# Nanobody variants against YafQ

The target was the bacterial mRNA interferase YafQ: MNDDLKPVLVALATDQPLDVRYRDHDLSGDWAGYRECHIKPDLLLIYRKSDADTLRLARLGSHSELFG

The starting nanobody, numbered sequentially rather than by an antibody scheme: QWQLVESGGGLVQAGGSLRLSCTASGFTLSDRLTGWYRQTAGNEREWVAFILDADTINYADSVKGRFTISRDNAKNTVYLQMNSLKPEDTAVYYCATTDAGGVVEGGLTRYWGQGTPVTVSS

Modelled complex:
């Protein structure tokens, strides 16, 4: 498991709140229903909890790669 | 067939100890994020502890210093050692595990055991 991603995935998979530094927030538009958090300044994770026990990891990349 | 089976629950007096076991069959626990949760009637499940590897272990504040999570890979078993038990620890305890972790497009699914009841009497 990637060391930068590990704390975020562990928190999401165990229903723990994400640290404020990850700036977790809802997305809109084409990504409505998904959330985004900042693994580090230019590494973003787009994800969704499909249900209480299922975590979908949709995209991982820089802002320009994901939204450019 | 994949199964998680908890055992070791029971009735114990306050101040006592119990060790819960969570044994997997059909898959291995060695590279999985595995946790213990507990639930009282009418409430949502409460996270208690998790283990992924030696550097990735944590506990809920309410149990720190009293509970210890560990894994024996040879027995494919995760343990929860519960010491200095209080009546407030009374609950059904569940273990849950995810798929092996990795950075991939896709998903992680959490799988639960059946639960083992723990009653701590005063």
């Amino acid at each position: 498991m990637n060391d930068d991603l590990k704390p975020v995935l562990v928190a999401l998979a165990t229903d723990q709140p994400l640290d404020v530094r990850y700036r977790d927030h809802d997305l809109s538009g084409d990504w409505a229903g998904y959330r985004e958090c900042h693994i580090k300044p230019d590494l973003l994770l787009i994800y969704r909890k499909s249900d209480a026990d299922t975590l979908r990891l949709a995209r991982l990349g820089s802002h320009s790669e994901l939204f450019g | 067939q994949w199964q998680l089976v908890e055992s070791g629950g029971g009735l114990v007096q306050a101040g006592g100890s119990l060790r819960l076991s969570c044994t997997a069959s059909g898959f291995t626990l060695s590279d999985r994020l595995t946790g213990w949760y507990r639930q009282t009637a009418g409430n949502e499940r409460e996270w208690v502890a998790f283990i992924l590897d030696a550097d990735t272990i944590n506990y809920a504040d309410s149990v720190k210093g009293r509970f210890t999570i560990s894994r024996d890979n040879a027995k494919n078993t995760v343990y929860l050692q519960m010491n200095s038990l209080k009546p407030e620890d009374t609950a059904v305890y569940y273990c849950a595990t995810t798929d092996a972790g990795g950075v991939v497009e896709g998903g992680l699914t959490r799988y639960w055991g059946q639960g083992t009841p723990v009653t701590v009497s005063s």

All structures and binding outcomes here were computed, and none was tested by experiment.

Variant 1. G106Q changed a CDR3 glycine whose backbone hydrogen-bonded to that of target Leu57. Predicted binding matched that of the starting design, which remained the reference, the best design so far. Gln106 lost the bond and only grazed Leu57, suggesting that this link was dispensable.

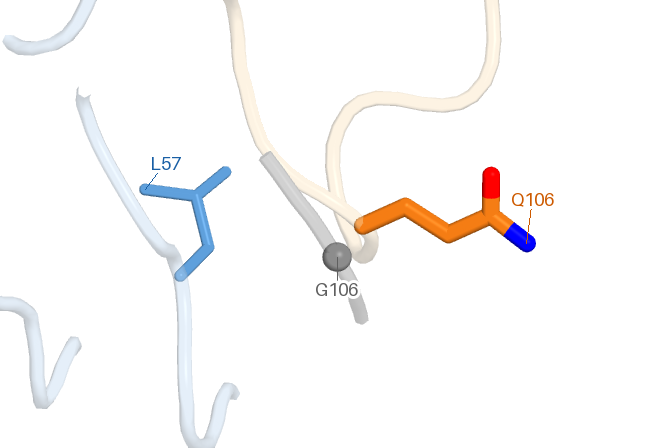
G106Q beside target Leu57, with the old side chain in gray, the new one in orange and the target in blue. Throughout, dashed lines are the polar contacts of just the one model drawn; the description keeps to bonds found in a majority of the models.

Variant 2. G107D replaced a CDR3 glycine that lay loosely against target strand residues Leu55, Arg56 and Leu57. The variant was predicted to bind far more tightly and became the reference. Asp107 packed against target Thr54 and Arg56 and formed a salt bridge with the latter. Having a side chain there probably added contact and steadied the loop, whether or not the charge mattered.

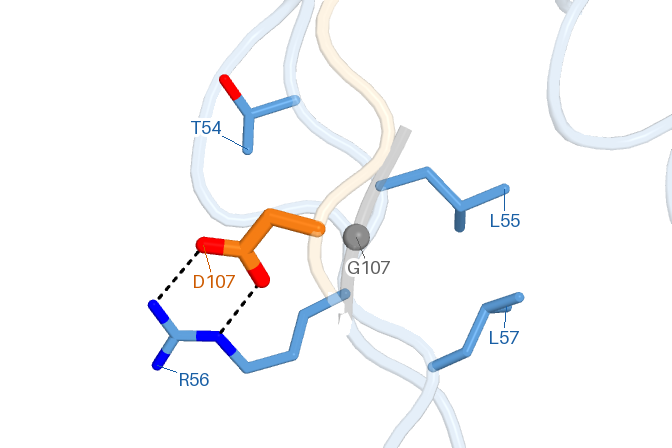
G107D with target Thr54, Leu55, Arg56 and Leu57.

Variant 3. A100I enlarged a CDR3 alanine that scarcely reached target Met1. The edit was predicted to improve binding and was carried forward. Ile100 rested against Met1, probably burying more nonpolar surface than a methyl group could.

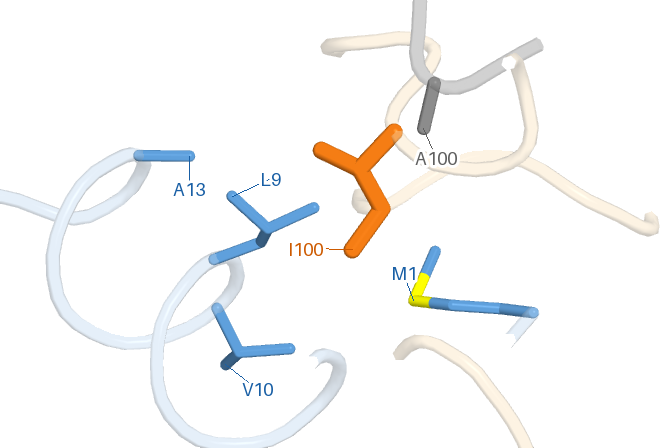
A100I with target Met1, Leu9, Val10 and Ala13.

Variant 4. R110H replaced a CDR3 arginine that formed salt bridges with target Asp15 and Asp53 and hydrogen bonds to the backbone at Ala13, Ala52 and Asp53. The variant was predicted to bind much more weakly. His110 kept the Ala13 and Asp53 hydrogen bonds but neither bridge, probably because histidine is shorter and mostly neutral. A new bridge from binder Arg45 to target Asp53 did not compensate.

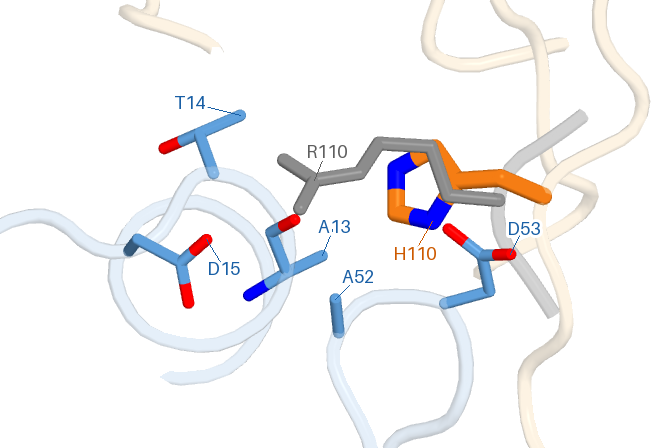
R110H with target Ala13, Asp15, Ala52 and Asp53.

Variant 5. V104F put an aromatic ring where a CDR3 valine leaned on target Leu60. Predicted binding hardly changed, and valine stayed. Phe104 met the same leucine, so its extra bulk apparently added little.

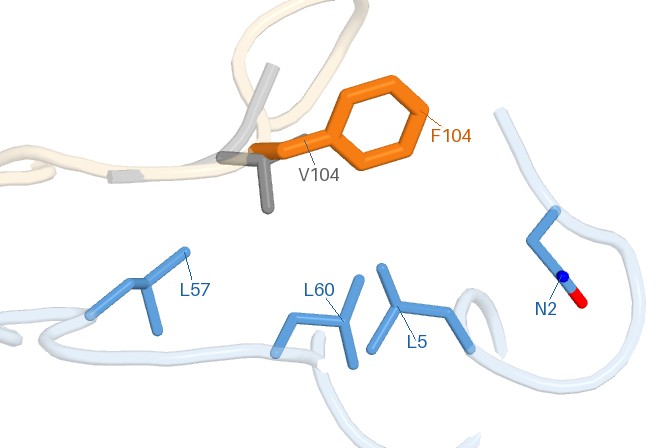
V104F with target Asn2, Leu5, Leu57 and Leu60.

Variant 6. L33I altered a CDR1 leucine that sat against target helix residues Val10 and Thr14. This edit was predicted to impair binding. Ile33 kept both contacts, but at target Ala13, binder Thr98 gained packing while binder Arg110 lost its hydrogen bond. Branching nearer the backbone may have shifted how the helix was seated.

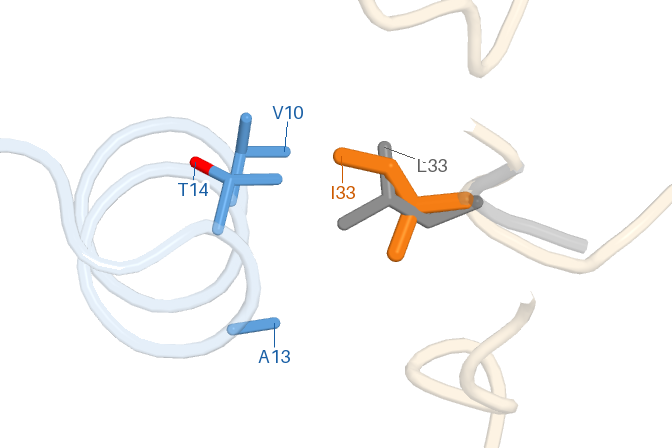
L33I with target Val10, Ala13 and Thr14.

Variant 7. D107E lengthened the binder aspartate that touched target Thr54 and paired with the charge of Arg56. Predicted binding was about the same, so aspartate was retained. Glu107 packed against both residues without the salt bridge, suggesting that contact mattered more than charge pairing.

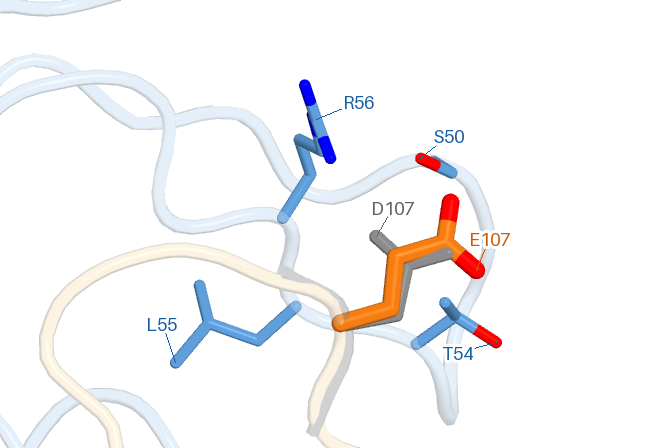
D107E with target Ser50, Thr54, Leu55 and Arg56.

Variant 8. E105I and R110F changed two CDR3 residues, a glutamate lying against target Ala58 and the arginine bridging target Asp15 and Asp53. Together they were predicted to impair binding severely. Ile105 spread over target Leu57, Ala58 and Arg59, while Phe110 lost both salt bridges and the hydrogen bonds to target Ala13 and Ala52. That polar loss was the likelier cause, although neither edit was tested alone.

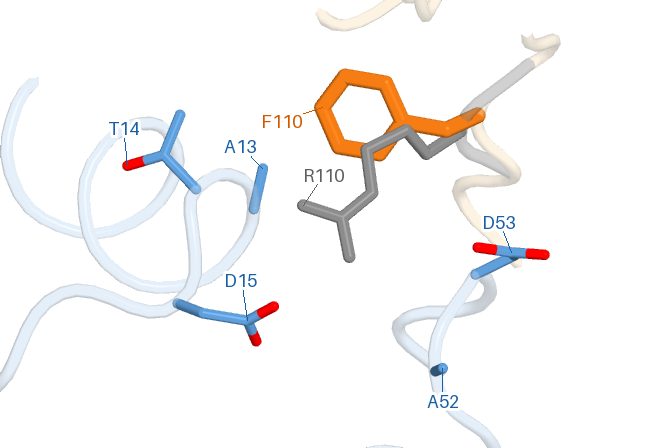
R110F with target Ala13, Asp15, Ala52 and Asp53.

Variant 9. F50Y and T56F altered CDR2, where Phe50 covered target Val10 and Thr14, and Thr56 hydrogen-bonded to target Lys6. The pair left predicted binding essentially unchanged and was not kept. Tyr50 preserved the helix contacts, and Phe56 packed against target Lys6, Pro7 and Val10, perhaps offsetting the lost bond.

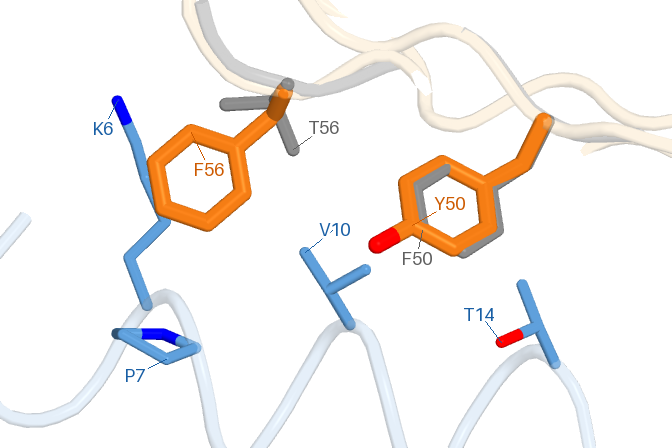
T56F and F50Y with target Lys6, Pro7, Val10 and Thr14.

Variant 10. T98W and V104N replaced a CDR3 threonine that brushed target Ala13 and the valine beside target Leu60. The variant was predicted to bind far more weakly. Trp98 pressed against target Ala13 and Asp53 through Leu55, while Asn104 made only glancing contacts. Binder Leu33, Thr56 and Arg110 each lost an interaction. Crowding by tryptophan, lost nonpolar packing at 104, or both could have been responsible.

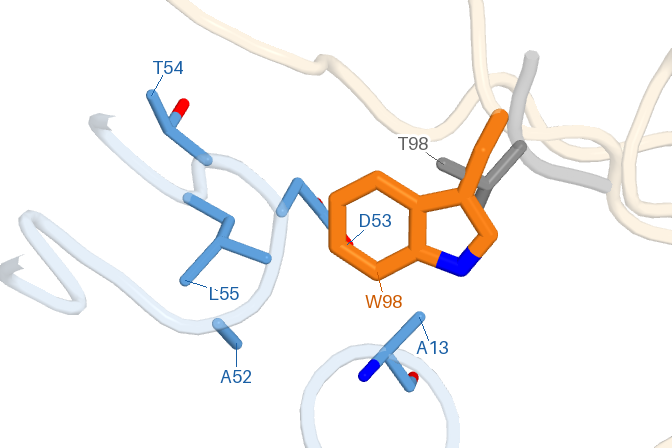
T98W with target Ala13, Asp53, Thr54 and Leu55.

Variant 11. D107Y exchanged the binder aspartate on target Thr54 and Arg56 for an uncharged aromatic residue. Predicted binding held level, and the reference stood. Tyr107 kept only the packing against Arg56, further evidence that this position did not need a negative charge.

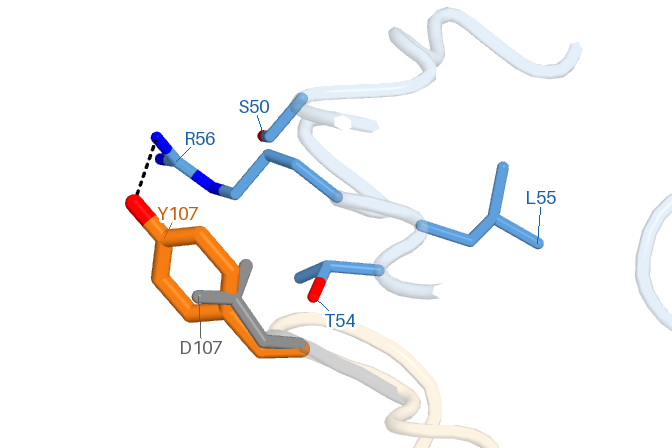
D107Y with target Ser50, Thr54, Leu55 and Arg56.

Variant 12. F50S removed the binder ring over target Val10 and Thr14, and G106F added one to the glycine bonded to target Leu57. The variant was predicted to bind about as well as the reference and was set aside. Ser50 made little contact, Phe106 kept the backbone bond, and binder Glu105 gained its own to Leu57. Either the effects canceled or neither edit mattered much.

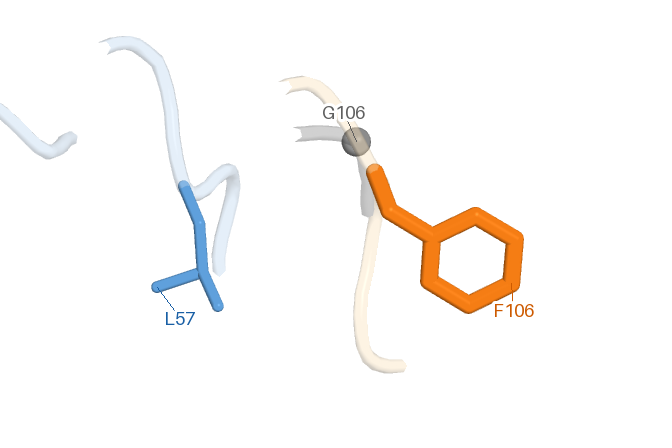
G106F with target Leu57.

Variant 13. L108F changed a CDR3 leucine that nestled against target Leu55 and Leu57 and shared a backbone hydrogen bond with Leu55. The edit was predicted to impair binding. Phe108 kept the bond but no longer packed against Leu55, so a flat ring probably fitted this strand less well.

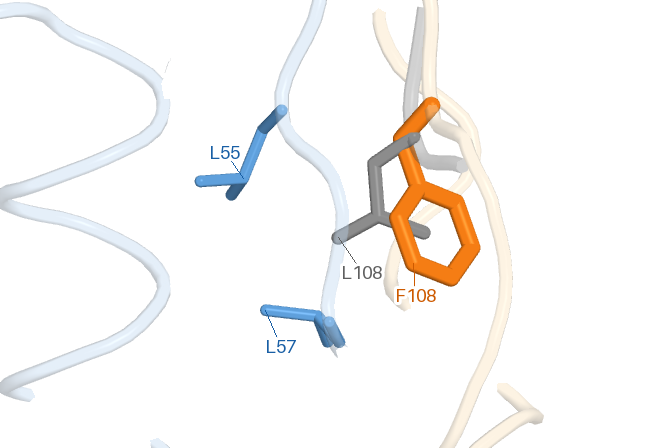
L108F with target Leu55 and Leu57.

Variant 14. F50Q and G101N replaced the binder phenylalanine on target Val10 and Thr14 and a CDR3 glycine at the edge of target Met1. Predicted to bind more tightly, this variant became the reference. Gln50 kept the helix packing and added a hydrogen bond to target Gln16, while Asn101 remained peripheral and binder Thr56 lost its bond to target Lys6. The glutamine's new bond was a plausible cause, but the edits were not separated.

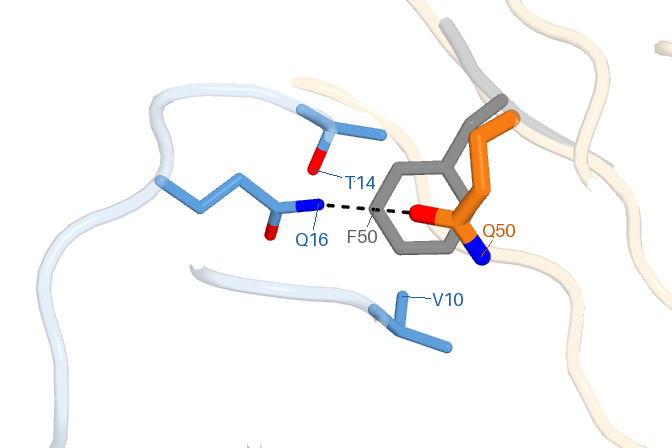
F50Q with target Val10, Thr14 and Gln16.

Variant 15. Q50L and R110K changed the binder glutamine bonded to target Gln16 and the arginine spanning target Asp15 and Asp53. The combination was predicted to bind more weakly. Leu50 kept its packing without the hydrogen bond, Lys110 bridged only to Asp15, and binder Trp112 stopped packing against target Asp53. Any of these losses could have contributed.

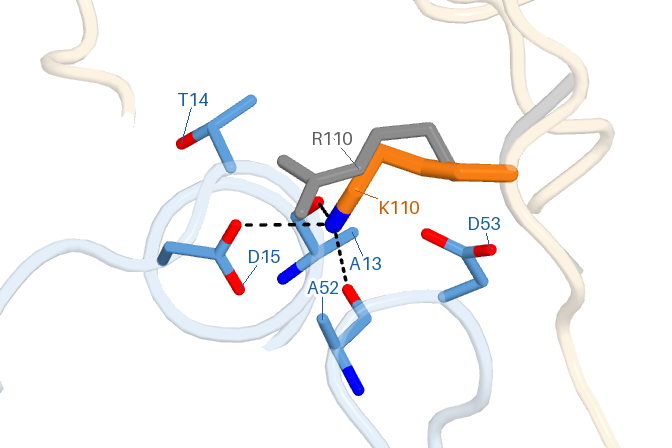
R110K with target Ala13, Asp15, Ala52 and Asp53.

Variant 16. Q50V and D53Y replaced that same glutamine and the binder's own Asp53, a CDR2 residue salt-bridged to target Lys6. These edits were predicted to impair binding. Val50 reached only target Thr14, and Tyr53 found no stable partner. The cost probably came from lost polar and packing contacts, though it could not be divided between the edits.

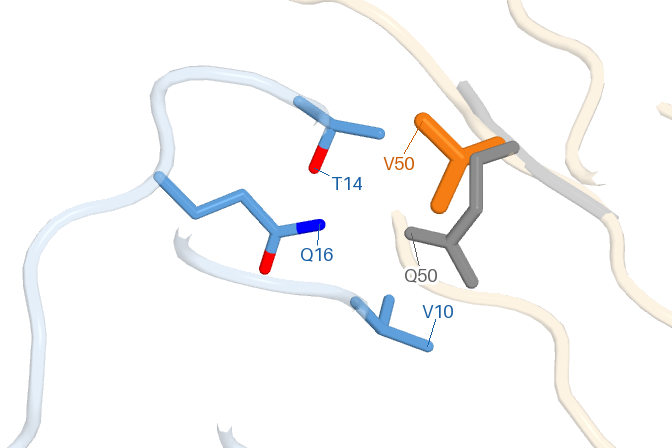
Q50V with target Val10, Thr14 and Gln16.

Variant 17. E105I and R110F were repeated on the newer reference, where binder Glu105 bonded to the backbone of target Leu57 and salt-bridged to Arg59, and binder Arg110 still held both target aspartates. The variant was predicted to bind much more weakly. Ile105 packed along target Leu57 through Leu60, but the salt bridges at both edited positions vanished, as did the bond from binder Gln50 to target Gln16. Nonpolar contact apparently could not replace them.

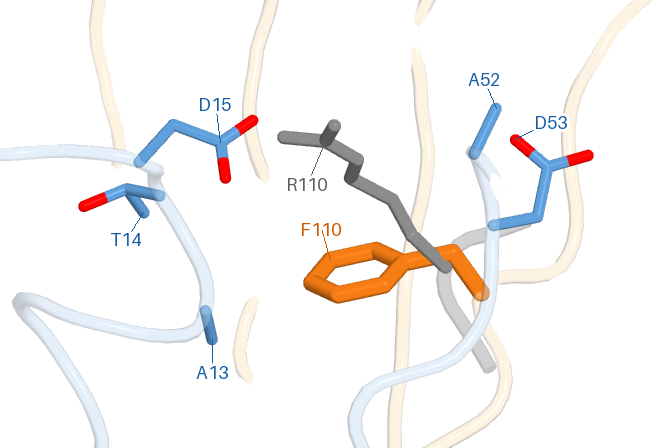
R110F with target Ala13, Asp15, Ala52 and Asp53.

Variant 18. L52W enlarged a CDR2 leucine resting on target Lys6. The change was predicted to impair binding. Trp52 reached target Met1, Lys6 and Val10, but binder Ile100 lost Met1 and binder Glu105 lost its bridge to target Arg59. The ring may have displaced CDR3 contacts worth more than its own.

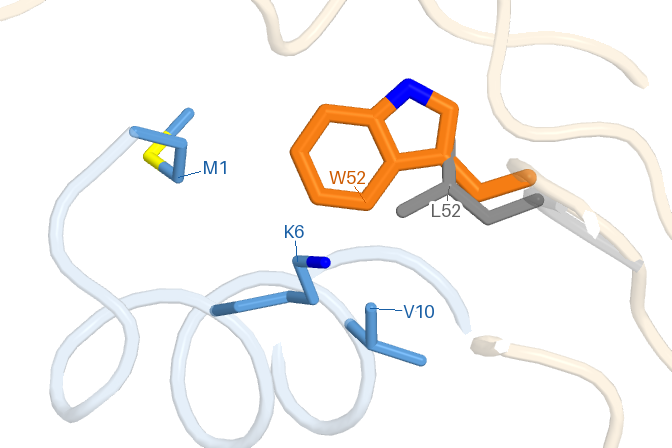
L52W with target Met1, Lys6 and Val10.

Variant 19. L33W enlarged the CDR1 leucine on target Val10 and Thr14. This variant was predicted to bind far more weakly. Trp33 contacted target Ala13 and Thr14 but not Val10, and binder Gln50 lost its bond to target Gln16. As with isoleucine, a different shape here seemed to disturb neighboring contacts along the helix.

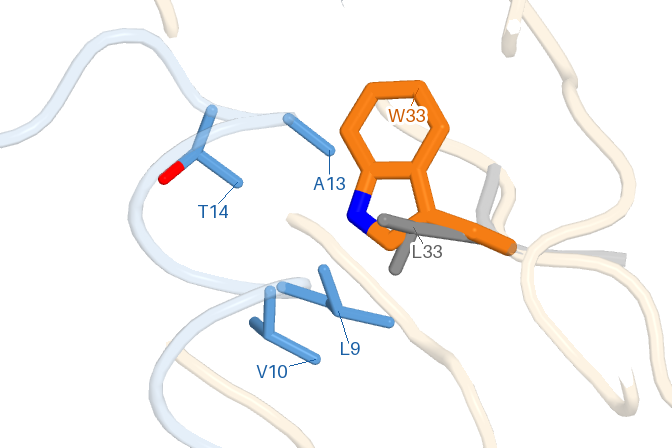
L33W with target Leu9, Val10, Ala13 and Thr14.

The best design overall was variant 14, which carried F50Q, A100I, G101N and G107D and was predicted to bind far more tightly than the start: QWQLVESGGGLVQAGGSLRLSCTASGFTLSDRLTGWYRQTAGNEREWVAQILDADTINYADSVKGRFTISRDNAKNTVYLQMNSLKPEDTAVYYCATTDINGVVEGDLTRYWGQGTPVTVSS

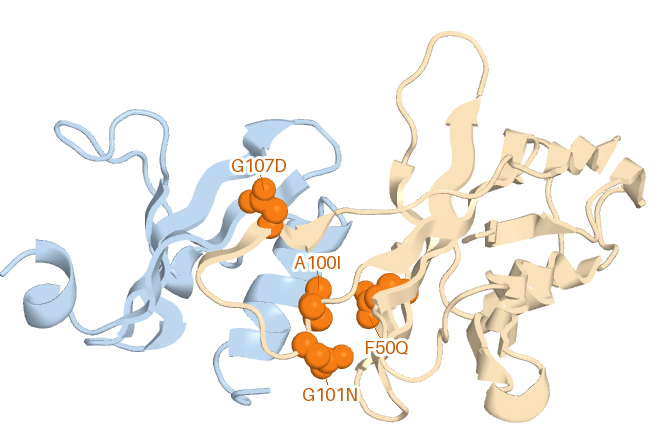
The final complex, with the target in pale blue, the binder in pale orange and side chains that differ from the start as orange spheres.

The predictions favored a binder that engaged both the target's helix and its strand. Binder Arg110 linked the two, pairing with target Asp15 and Asp53 and bonding to nearby backbone, and every variant that replaced it fared worse. Along the strand, the preferred CDR3 combined backbone hydrogen bonds with leucine at 108 and a side chain at 107 that could pack against target Arg56, where aspartate, glutamate and tyrosine served similarly.

On the helix side, the predictions favored binder Leu33 against target Val10 and Thr14, and binder Ile100 against target Met1. Glutamine at 50, introduced together with asparagine at 101, supplied a hydrogen bond to target Gln16, while binder Leu52 and Asp53 met target Lys6. Extra bulk at binder 104 or 106 brought no evident gain. The edits to avoid were tryptophan at 33 or 52 (and possibly 98), isoleucine at 33, phenylalanine at 108, and any that broke up the arginine's polar network.